# Shaping a minibinder for a PhiE125 gp8 family phage protein

The target is a PhiE125 gp8 family phage protein from Alphaproteobacteria, or possibly one domain of it. The site combines a largely nonpolar helical surface with neighboring strands and loops, and includes several arginines.

Target sequence: MRPMLIGAPAIEPVSLADAKSWLREDGGDEDELIQALIVAARMTLEAYTRRFFITQSWRLVFDCWPPSVGASATLRIPFAPFQSVTAIRVFDASDAPQTLNAATYRAPPSMEGGRVSFASAPPAPARARDGIEMDVDVGYGALASDAPQPLRQAMLTLVAHWREYRGDSGDDALPKAVAQLAAPYRRERLL

The binder has 64 residues and meets this site with two helices.

Starting design: MLEELFKDILEWAIDMLMEDGDEDDKIFAYMVVSQFKDFFKKYTGKDNEDIDDFIDDLFKEYFN

The predicted pose of the binder on its target:
């Protein structure tokens, strides 16, 4: 499976105004820098927690159905929070997509990842490579307030840290205060 | 200067996700690198051969 970003987050969990208020910044001279640090903080904390903060859309590309589809009519999507499958396309011998009827599968929202259940065997792709496309939405929600407040605070704390120690972050990627705020949201690894 | 910070963040994130990582962590690392490559290009306003090479080396190391 290869993911492709098809819809970036429309907003960040922390606005430029919020960050400037936290930093006590009155002027606009560093607005571009602060905006960049906000994005970097979101990406860093998304990596740390393995969760997407704001609604974004991804296309998952498969060569063929994973074995679980044949074995149990299910497919696991390891992205959280999972919101929905927005489309499934299977490509025929003519490179034409067949869009599956949404009534033929279920994919309920989940905080830990998606599970797609097929009511009946989905068609097999006739295209040898990239025969299946599955579009999904992930994230806590479309609004900044949908992201948990401790994660928004962790972002503010991280932006302030980088602003102060610019280009010299030391030996740790995350300050302890940031990690403590984010740790309850971290997805556990399986053994 | 910011480029150095962003390179350090990217490397840290990839190392963390790929350390004893399962297939889920590898896929998530690919998503992080994809977004970060696009972000660097958008933020810097230009292609940076050193950053592009660094990202390409990370891709080859983890996704060969």
């Amino acid at each position: 499976m290869r993911p492709m970003l098809i819809g970036a987050p429309a907003i960040e969990p922390v606005s430029l105004a919020d960050a400037k208020s936290w930093l006590r910044e009155d002027g606009g001279d560093e607005d571009e820098l602060i905006q960049a640090l906000i994005v970097a903080a979101r990406m860093t904390l998304e990596a740390y927690t393995r969760r997407f903060f704001i609604t974004q859309s991804w296309r998952l590309v498969f060569d063929c159905w994973p074995p679980s589809v044949g074995a149990s009519a299910t497919l696991r999507i390891p992205f959280a929070p999972f919101q929905s499958v927005t489309a499934i396309r299977v490509f025929d011998a003519s490179d034409a997509p067949q869009t599956l009827n949404a009534a033929t599968y279920r994919a309920p929202p989940s905080m830990e990842g998606g599970r797609v259940s097929f009511a009946s065997a989905p068609p097999a792709p006739a295209r040898a490579r990239d025969g299946i496309e599955m579009d999904v939405d992930v994230g806590y929600g479309a609004l900044a307030s949908d992201a948990p407040q401790p994660l928004r605070q962790a972002m503010l704390t991280l932006v302030a840290h980088w602003r102060e120690y610019r280009g010299d972050s030391g030996d740790d990627a995350l300050p302890k205060a940031v990690a403590q705020l984010a740790a309850p949201y971290r997805r556990e690894r399986l053994l | 200067m910011l480029e150095e910070l962003f390179k350090d963040i990217l490397e840290w994130a990839i190392d963390m996700l790929m350390e004893d990582g399962d297939e889920d962590d590898k896929i998530f690392a690919y998503m992080v690198v994809s977004q970060f490559k696009d972000f660097f290009k958008k933020y810097t306003g230009k292609d940076n051969e050193d950053i592009d090479d660094f990202i390409d080396d990370l891709f080859k190391e983890y996704f060969n």

All structures and changes in binding described here come from computation, not measurement. Each design is compared with the current lead, initially the starting sequence.

## The tip of helix 1 and the middle of helix 2

Problem: Binder Leu2, at the tip of helix 1, rests against target Leu33. What does L2I do?

Solution: Predicted stability is about the same, so Leu2 stays. Isoleucine also touches Leu33, suggesting that either shape serves here.

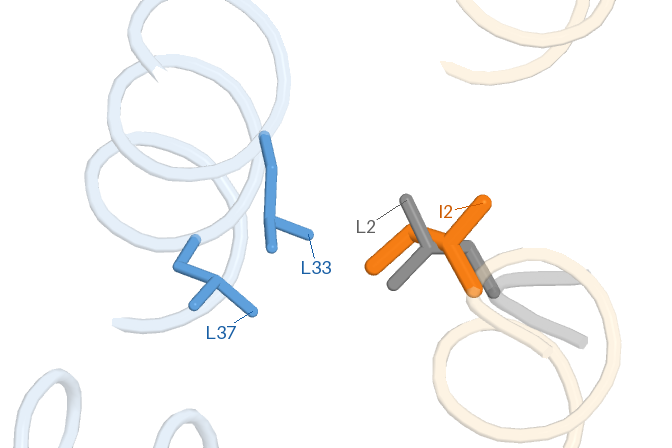
L2I, with the old side chain in gray, the new in orange, and target Leu33 and Leu37 in blue. Throughout, dashed lines are the polar contacts of just the one model drawn; a bond that most other predictions lack is treated as absent in the text.

Problem: On helix 2, binder Met31 nestles among target Pro3, Phe52, Trp58 and Phe79. How does M31N fare?

Solution: This replacement is predicted to destabilize the complex. Asparagine keeps only Phe52 and Trp58 of those partners, and its polar amide probably suits the nonpolar rings poorly.

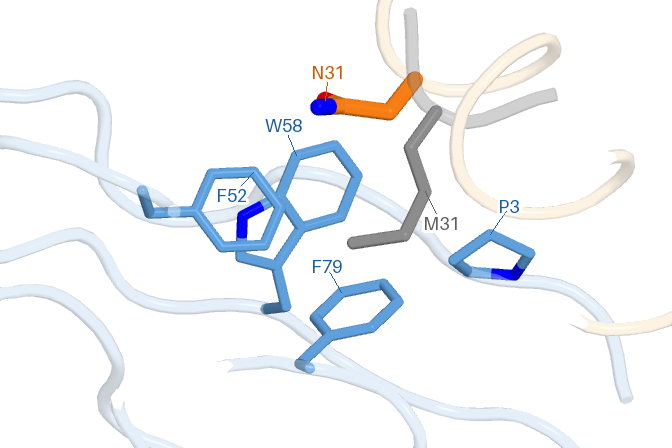
M31N beside target Pro3, Phe52, Trp58 and Phe79.

Problem: What if M31A puts a methyl group in place of that methionine, among the same target rings?

Solution: M31A is predicted to stabilize the complex, and this design becomes the current lead. Alanine touches target Pro3, Trp58 and Phe79. Binder Ile27 and Phe28 gain contacts with target Pro78 and Phe79, respectively, while binder Ser34 hydrogen-bonds to the backbone of target Leu5. A small nonpolar residue may let the helix settle more snugly.

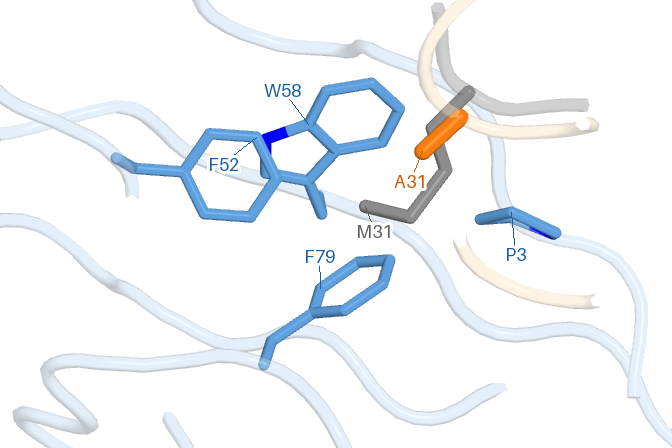
M31A with target Pro3, Phe52, Trp58 and Phe79.

## Facing the target's arginines

Problem: Binder Leu17, on helix 1, lies against target Arg50. What happens with L17D?

Solution: The replacement is predicted to destabilize the complex greatly, even though aspartate forms a salt bridge with Arg50. Binder Ser34 also loses its hydrogen bond to the target. The new charge pair probably cannot repay the cost of losing leucine's packing and stripping water from a carboxylate.

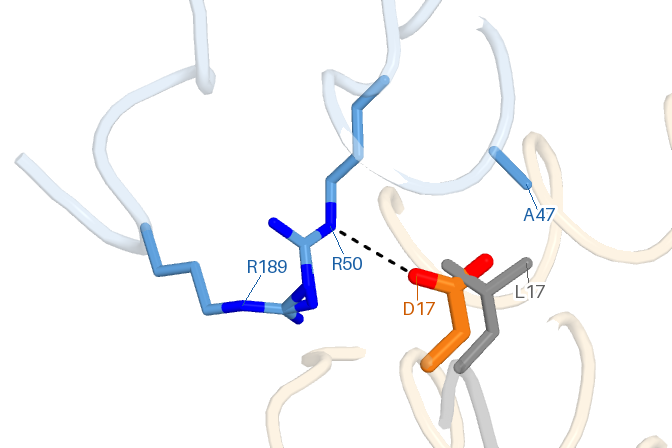
L17D near target Ala47, Arg50 and Arg189.

Problem: Binder Asp25, on helix 2, forms salt bridges with target Arg50 and Arg189. Does lengthening it through D25E matter?

Solution: The longer acid is predicted to destabilize the complex. Glutamate touches both arginines but bridges only to Arg50, while binder Asp20 pairs with Arg189. Since the charge is unchanged, the extra methylene may simply fit less well.

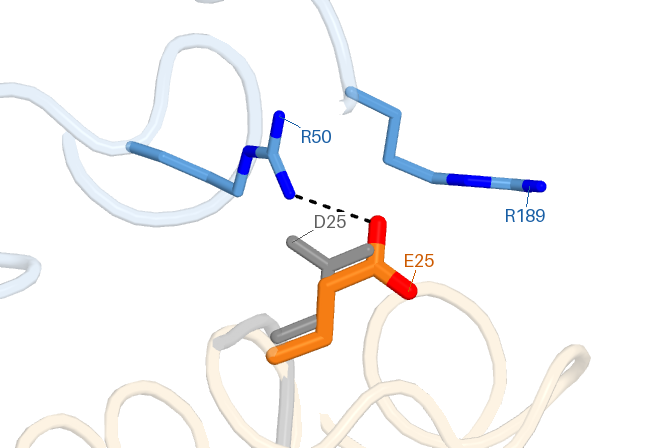
D25E with target Arg50 and Arg189.

Problem: Next door, binder Asp24 forms a salt bridge with target Arg76 and touches Pro78. What follows from D24R?

Solution: Reversing the charge is predicted to destabilize the complex. Arginine contacts target Pro78 and Leu190, but brings a positive charge close to Arg76, likely turning attraction into repulsion.

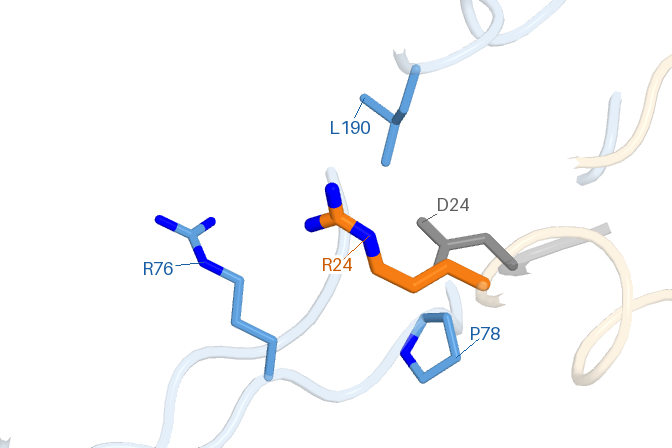
D24R beside target Arg76, Pro78 and Leu190.

## The binder's N-terminal edge

Problem: Binder Asp8, on helix 1, only grazes target Ser169. How does D8I compare?

Solution: D8I is predicted to destabilize the complex. Isoleucine finds no lasting partner on the target, and binder Ser34 and Gln35 lose hydrogen bonds across the interface. An exposed nonpolar group may be unfavorable, but the local contacts offer no clear explanation.

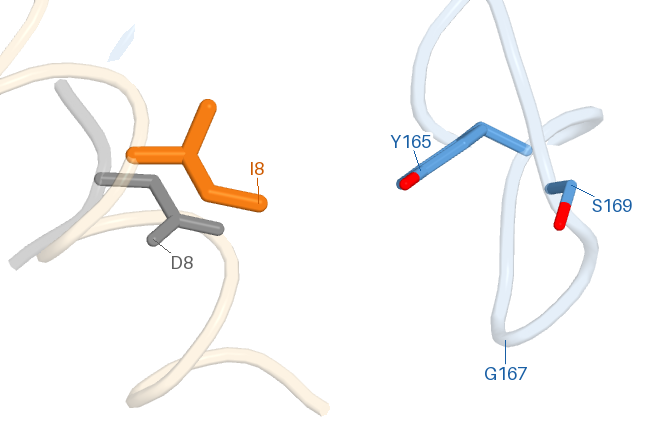
D8I near target Tyr165, Gly167 and Ser169.

Problem: Binder Met1, just ahead of helix 1, leans on target Arg166. What does M1Y bring?

Solution: The predicted effect is to destabilize the complex. Yet tyrosine touches target Leu33, Arg166 and Gly167 and hydrogen-bonds to the backbone of Trp162. These added contacts leave the result unexplained.

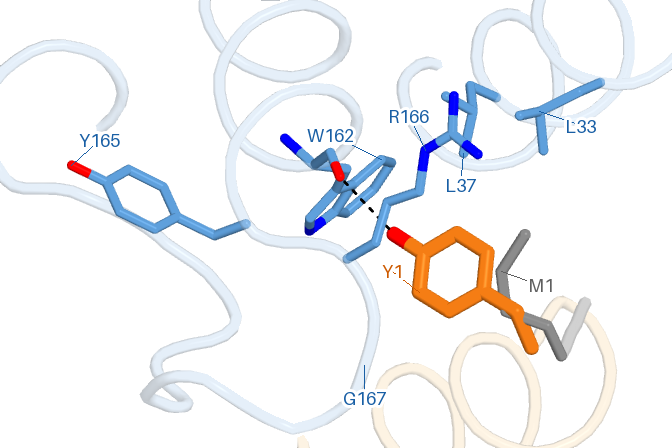
M1Y among target Leu33, Trp162, Arg166 and Gly167.

## Along helix 2

Problem: Binder Tyr43 sits against target Ala36. Does removing its hydroxyl through Y43F make a difference?

Solution: The complex is predicted to be about as stable as before, and Tyr43 remains. Phenylalanine keeps the Ala36 contact, so the ring appears sufficient.

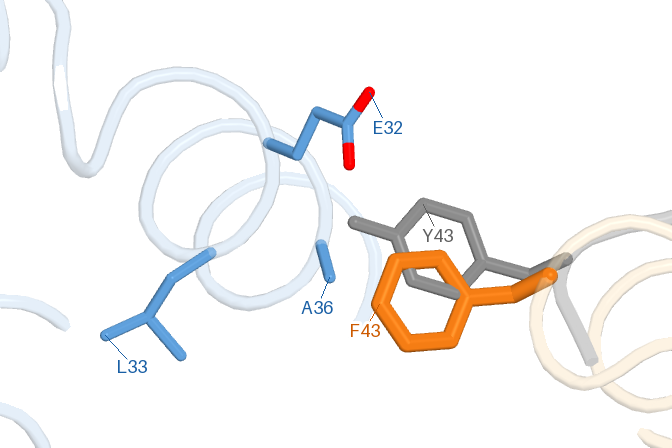
Y43F with target Glu32, Leu33 and Ala36.

Problem: Binder Gln35 hydrogen-bonds to target Glu46 and Gln56 and touches Trp58. What is the effect of Q35A?

Solution: This replacement is predicted to stabilize the complex, and it joins M31A in the current lead. Alanine gives up the hydrogen bonds but still touches Trp58. Binder Phe6 gains contacts with target Ala36 and Leu37, and binder Phe28 with target Ala47. Less bulk may help both helices seat themselves, and the lost bonds may have offered little over bonds to water.

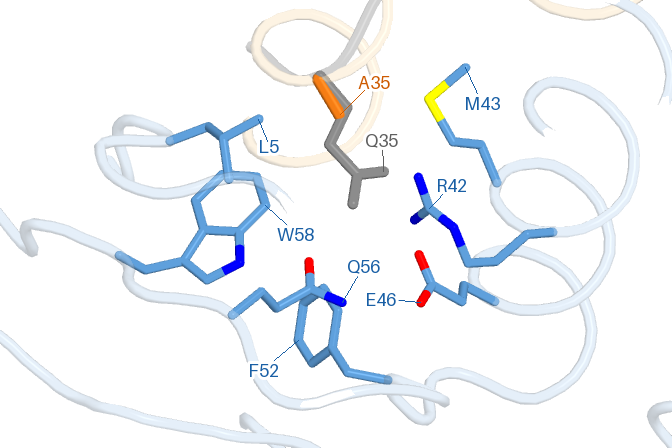
Q35A beside target Glu46, Gln56 and Trp58.

Problem: Binder Tyr30 lies along target Arg2 and Pro3, in a strand. How does Y30M fare?

Solution: Predicted stability hardly changes, so the current lead keeps Tyr30. Methionine touches only Pro3, suggesting that the Arg2 contact is dispensable.

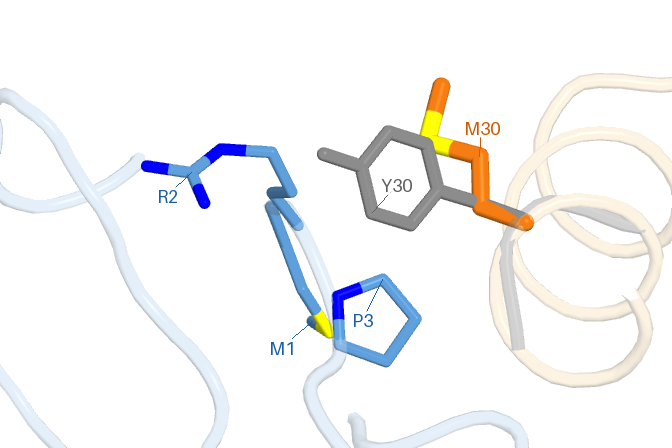
Y30M near target Met1, Arg2 and Pro3.

Problem: In the M31A/Q35A design, binder Asp25 still pairs with target Arg50 and Arg189. What does D25E do in this setting?

Solution: Once again, it is predicted to destabilize the complex. This time glutamate keeps both salt bridges, while binder Phe6 loses contact with target Ala36 and Leu37. A broken bridge therefore cannot explain both results, and the cost of accommodating a longer side chain seems more plausible.

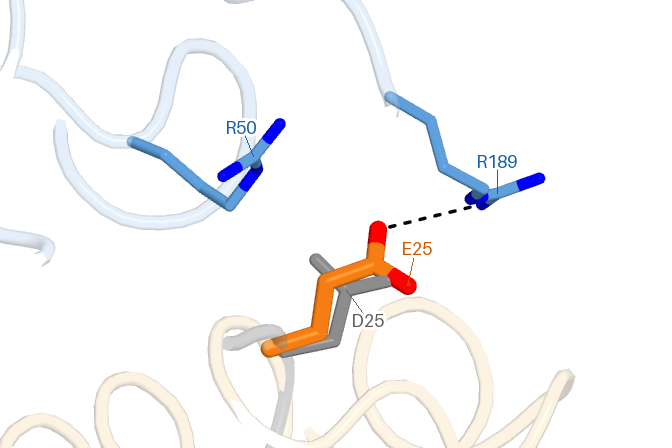
D25E alongside target Arg50 and Arg189.

## Across the target's helical surface

Problem: Binder Trp12, on helix 1, spans target Thr44 in a helix and Ala173 and Leu174 in a loop. What happens with W12K?

Solution: Lysine is predicted to destabilize the complex severely. It hydrogen-bonds to target Ser169 and keeps Ala173, but loses Thr44 and Leu174. Binder Leu5 and Ile9 also lose contacts, while those of Met16 shift. A thin, charged chain probably cannot stand in for the broad indole ring.

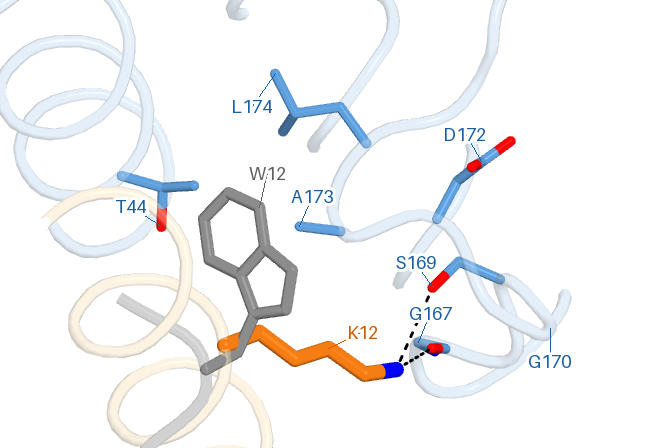
W12K with target Thr44, Ser169, Ala173 and Leu174.

Problem: Binder Phe36, on helix 2, presses against target Met43. What comes of adding a hydroxyl through F36Y?

Solution: The addition is predicted to destabilize the complex. Tyrosine keeps Met43 and hydrogen-bonds to target Thr44, while binder Asp38 loses touch with target Leu5. Burying the hydroxyl may cost more than its bond returns.

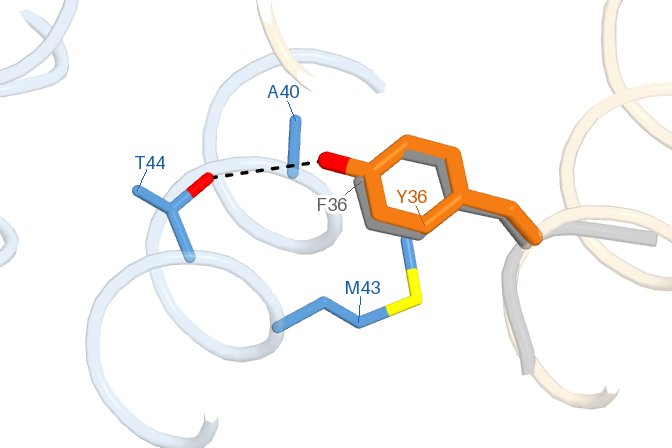
F36Y beside target Ala40, Met43 and Thr44.

Problem: One turn away, binder Val32 meets target Ala47. How does V32I compare?

Solution: The extra carbon is predicted to destabilize the complex greatly. Isoleucine still touches Ala47, but binder Phe6 and Asp38 lose their respective contacts with target Leu37 and Leu5. The space may be so tight that added bulk displaces the binder.

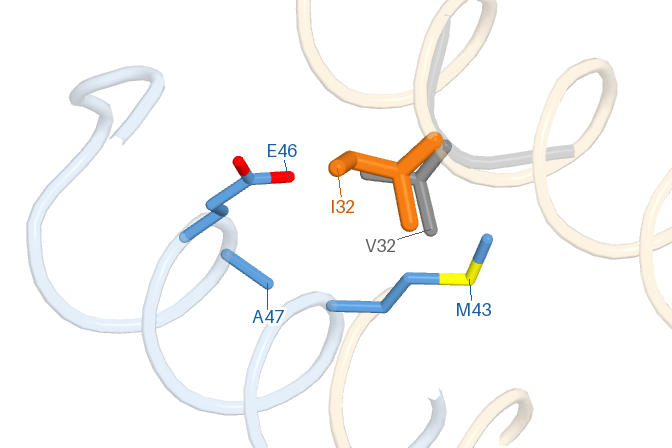
V32I near target Met43, Glu46 and Ala47.

Problem: Binder Trp12 still covers target Thr44, Ala173 and Leu174. What does W12V, a nonpolar replacement, do?

Solution: Valine is predicted to strongly destabilize the complex. It touches only target Asp172, and neighboring contacts rearrange, with binder Ile9 and Met16 losing target Thr44 and Ala47, respectively. Together with W12K, this suggests that tryptophan's size and shape matter, beyond its nonpolar character.

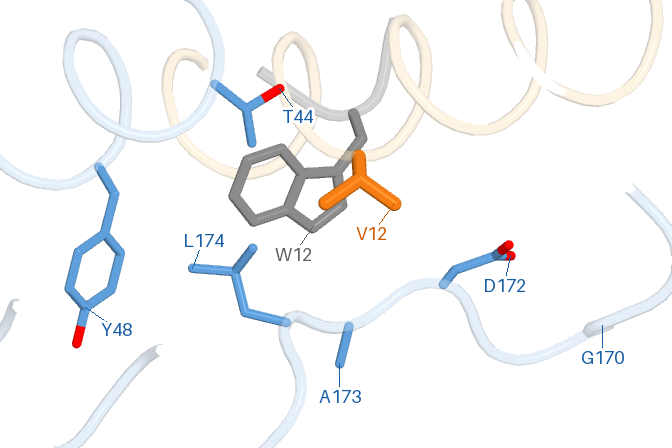
W12V with target Thr44, Asp172, Ala173 and Leu174.

## The whole interface

The best design is M31A/Q35A, whose replacements together are predicted to stabilize the complex greatly relative to the start. Its interface is modelled with confidence.

Final design: MLEELFKDILEWAIDMLMEDGDEDDKIFAYAVVSAFKDFFKKYTGKDNEDIDDFIDDLFKEYFN

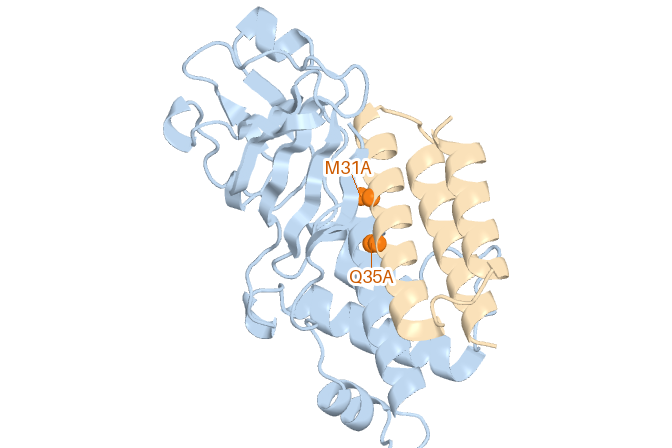
The final complex, with the target in pale blue, the binder in pale orange and the M31A/Q35A side chains as orange spheres.

The predictions favor a closely fitted nonpolar face. On binder helix 1, that means a broad aromatic ring at position 12, reaching from target Thr44 to Leu174, and leucine rather than aspartate at 17. Binder Phe6, Ile9, Met16, Phe28 and Phe39 supply further packing in the model, though no replacement tests them.

On helix 2, the predictions favor alanine at 31 and 35 opposite target Trp58, compact valine at 32 against target Ala47, and phenylalanine at 36 against target Met43. Aspartates at binder positions 24 and 25 complement target Arg76, Arg50 and Arg189. Binder positions 2, 30 and 43 tolerate the nonpolar alternatives tried.

The same predictions argue against shrinking binder Trp12, enlarging Val32, lengthening Asp25, reversing the charge of Asp24 or adding polar groups at 31 and 36. They also disfavor tyrosine at 1 and isoleucine at 8. On this surface, a close fit appears to count for more than an extra hydrogen bond or salt bridge.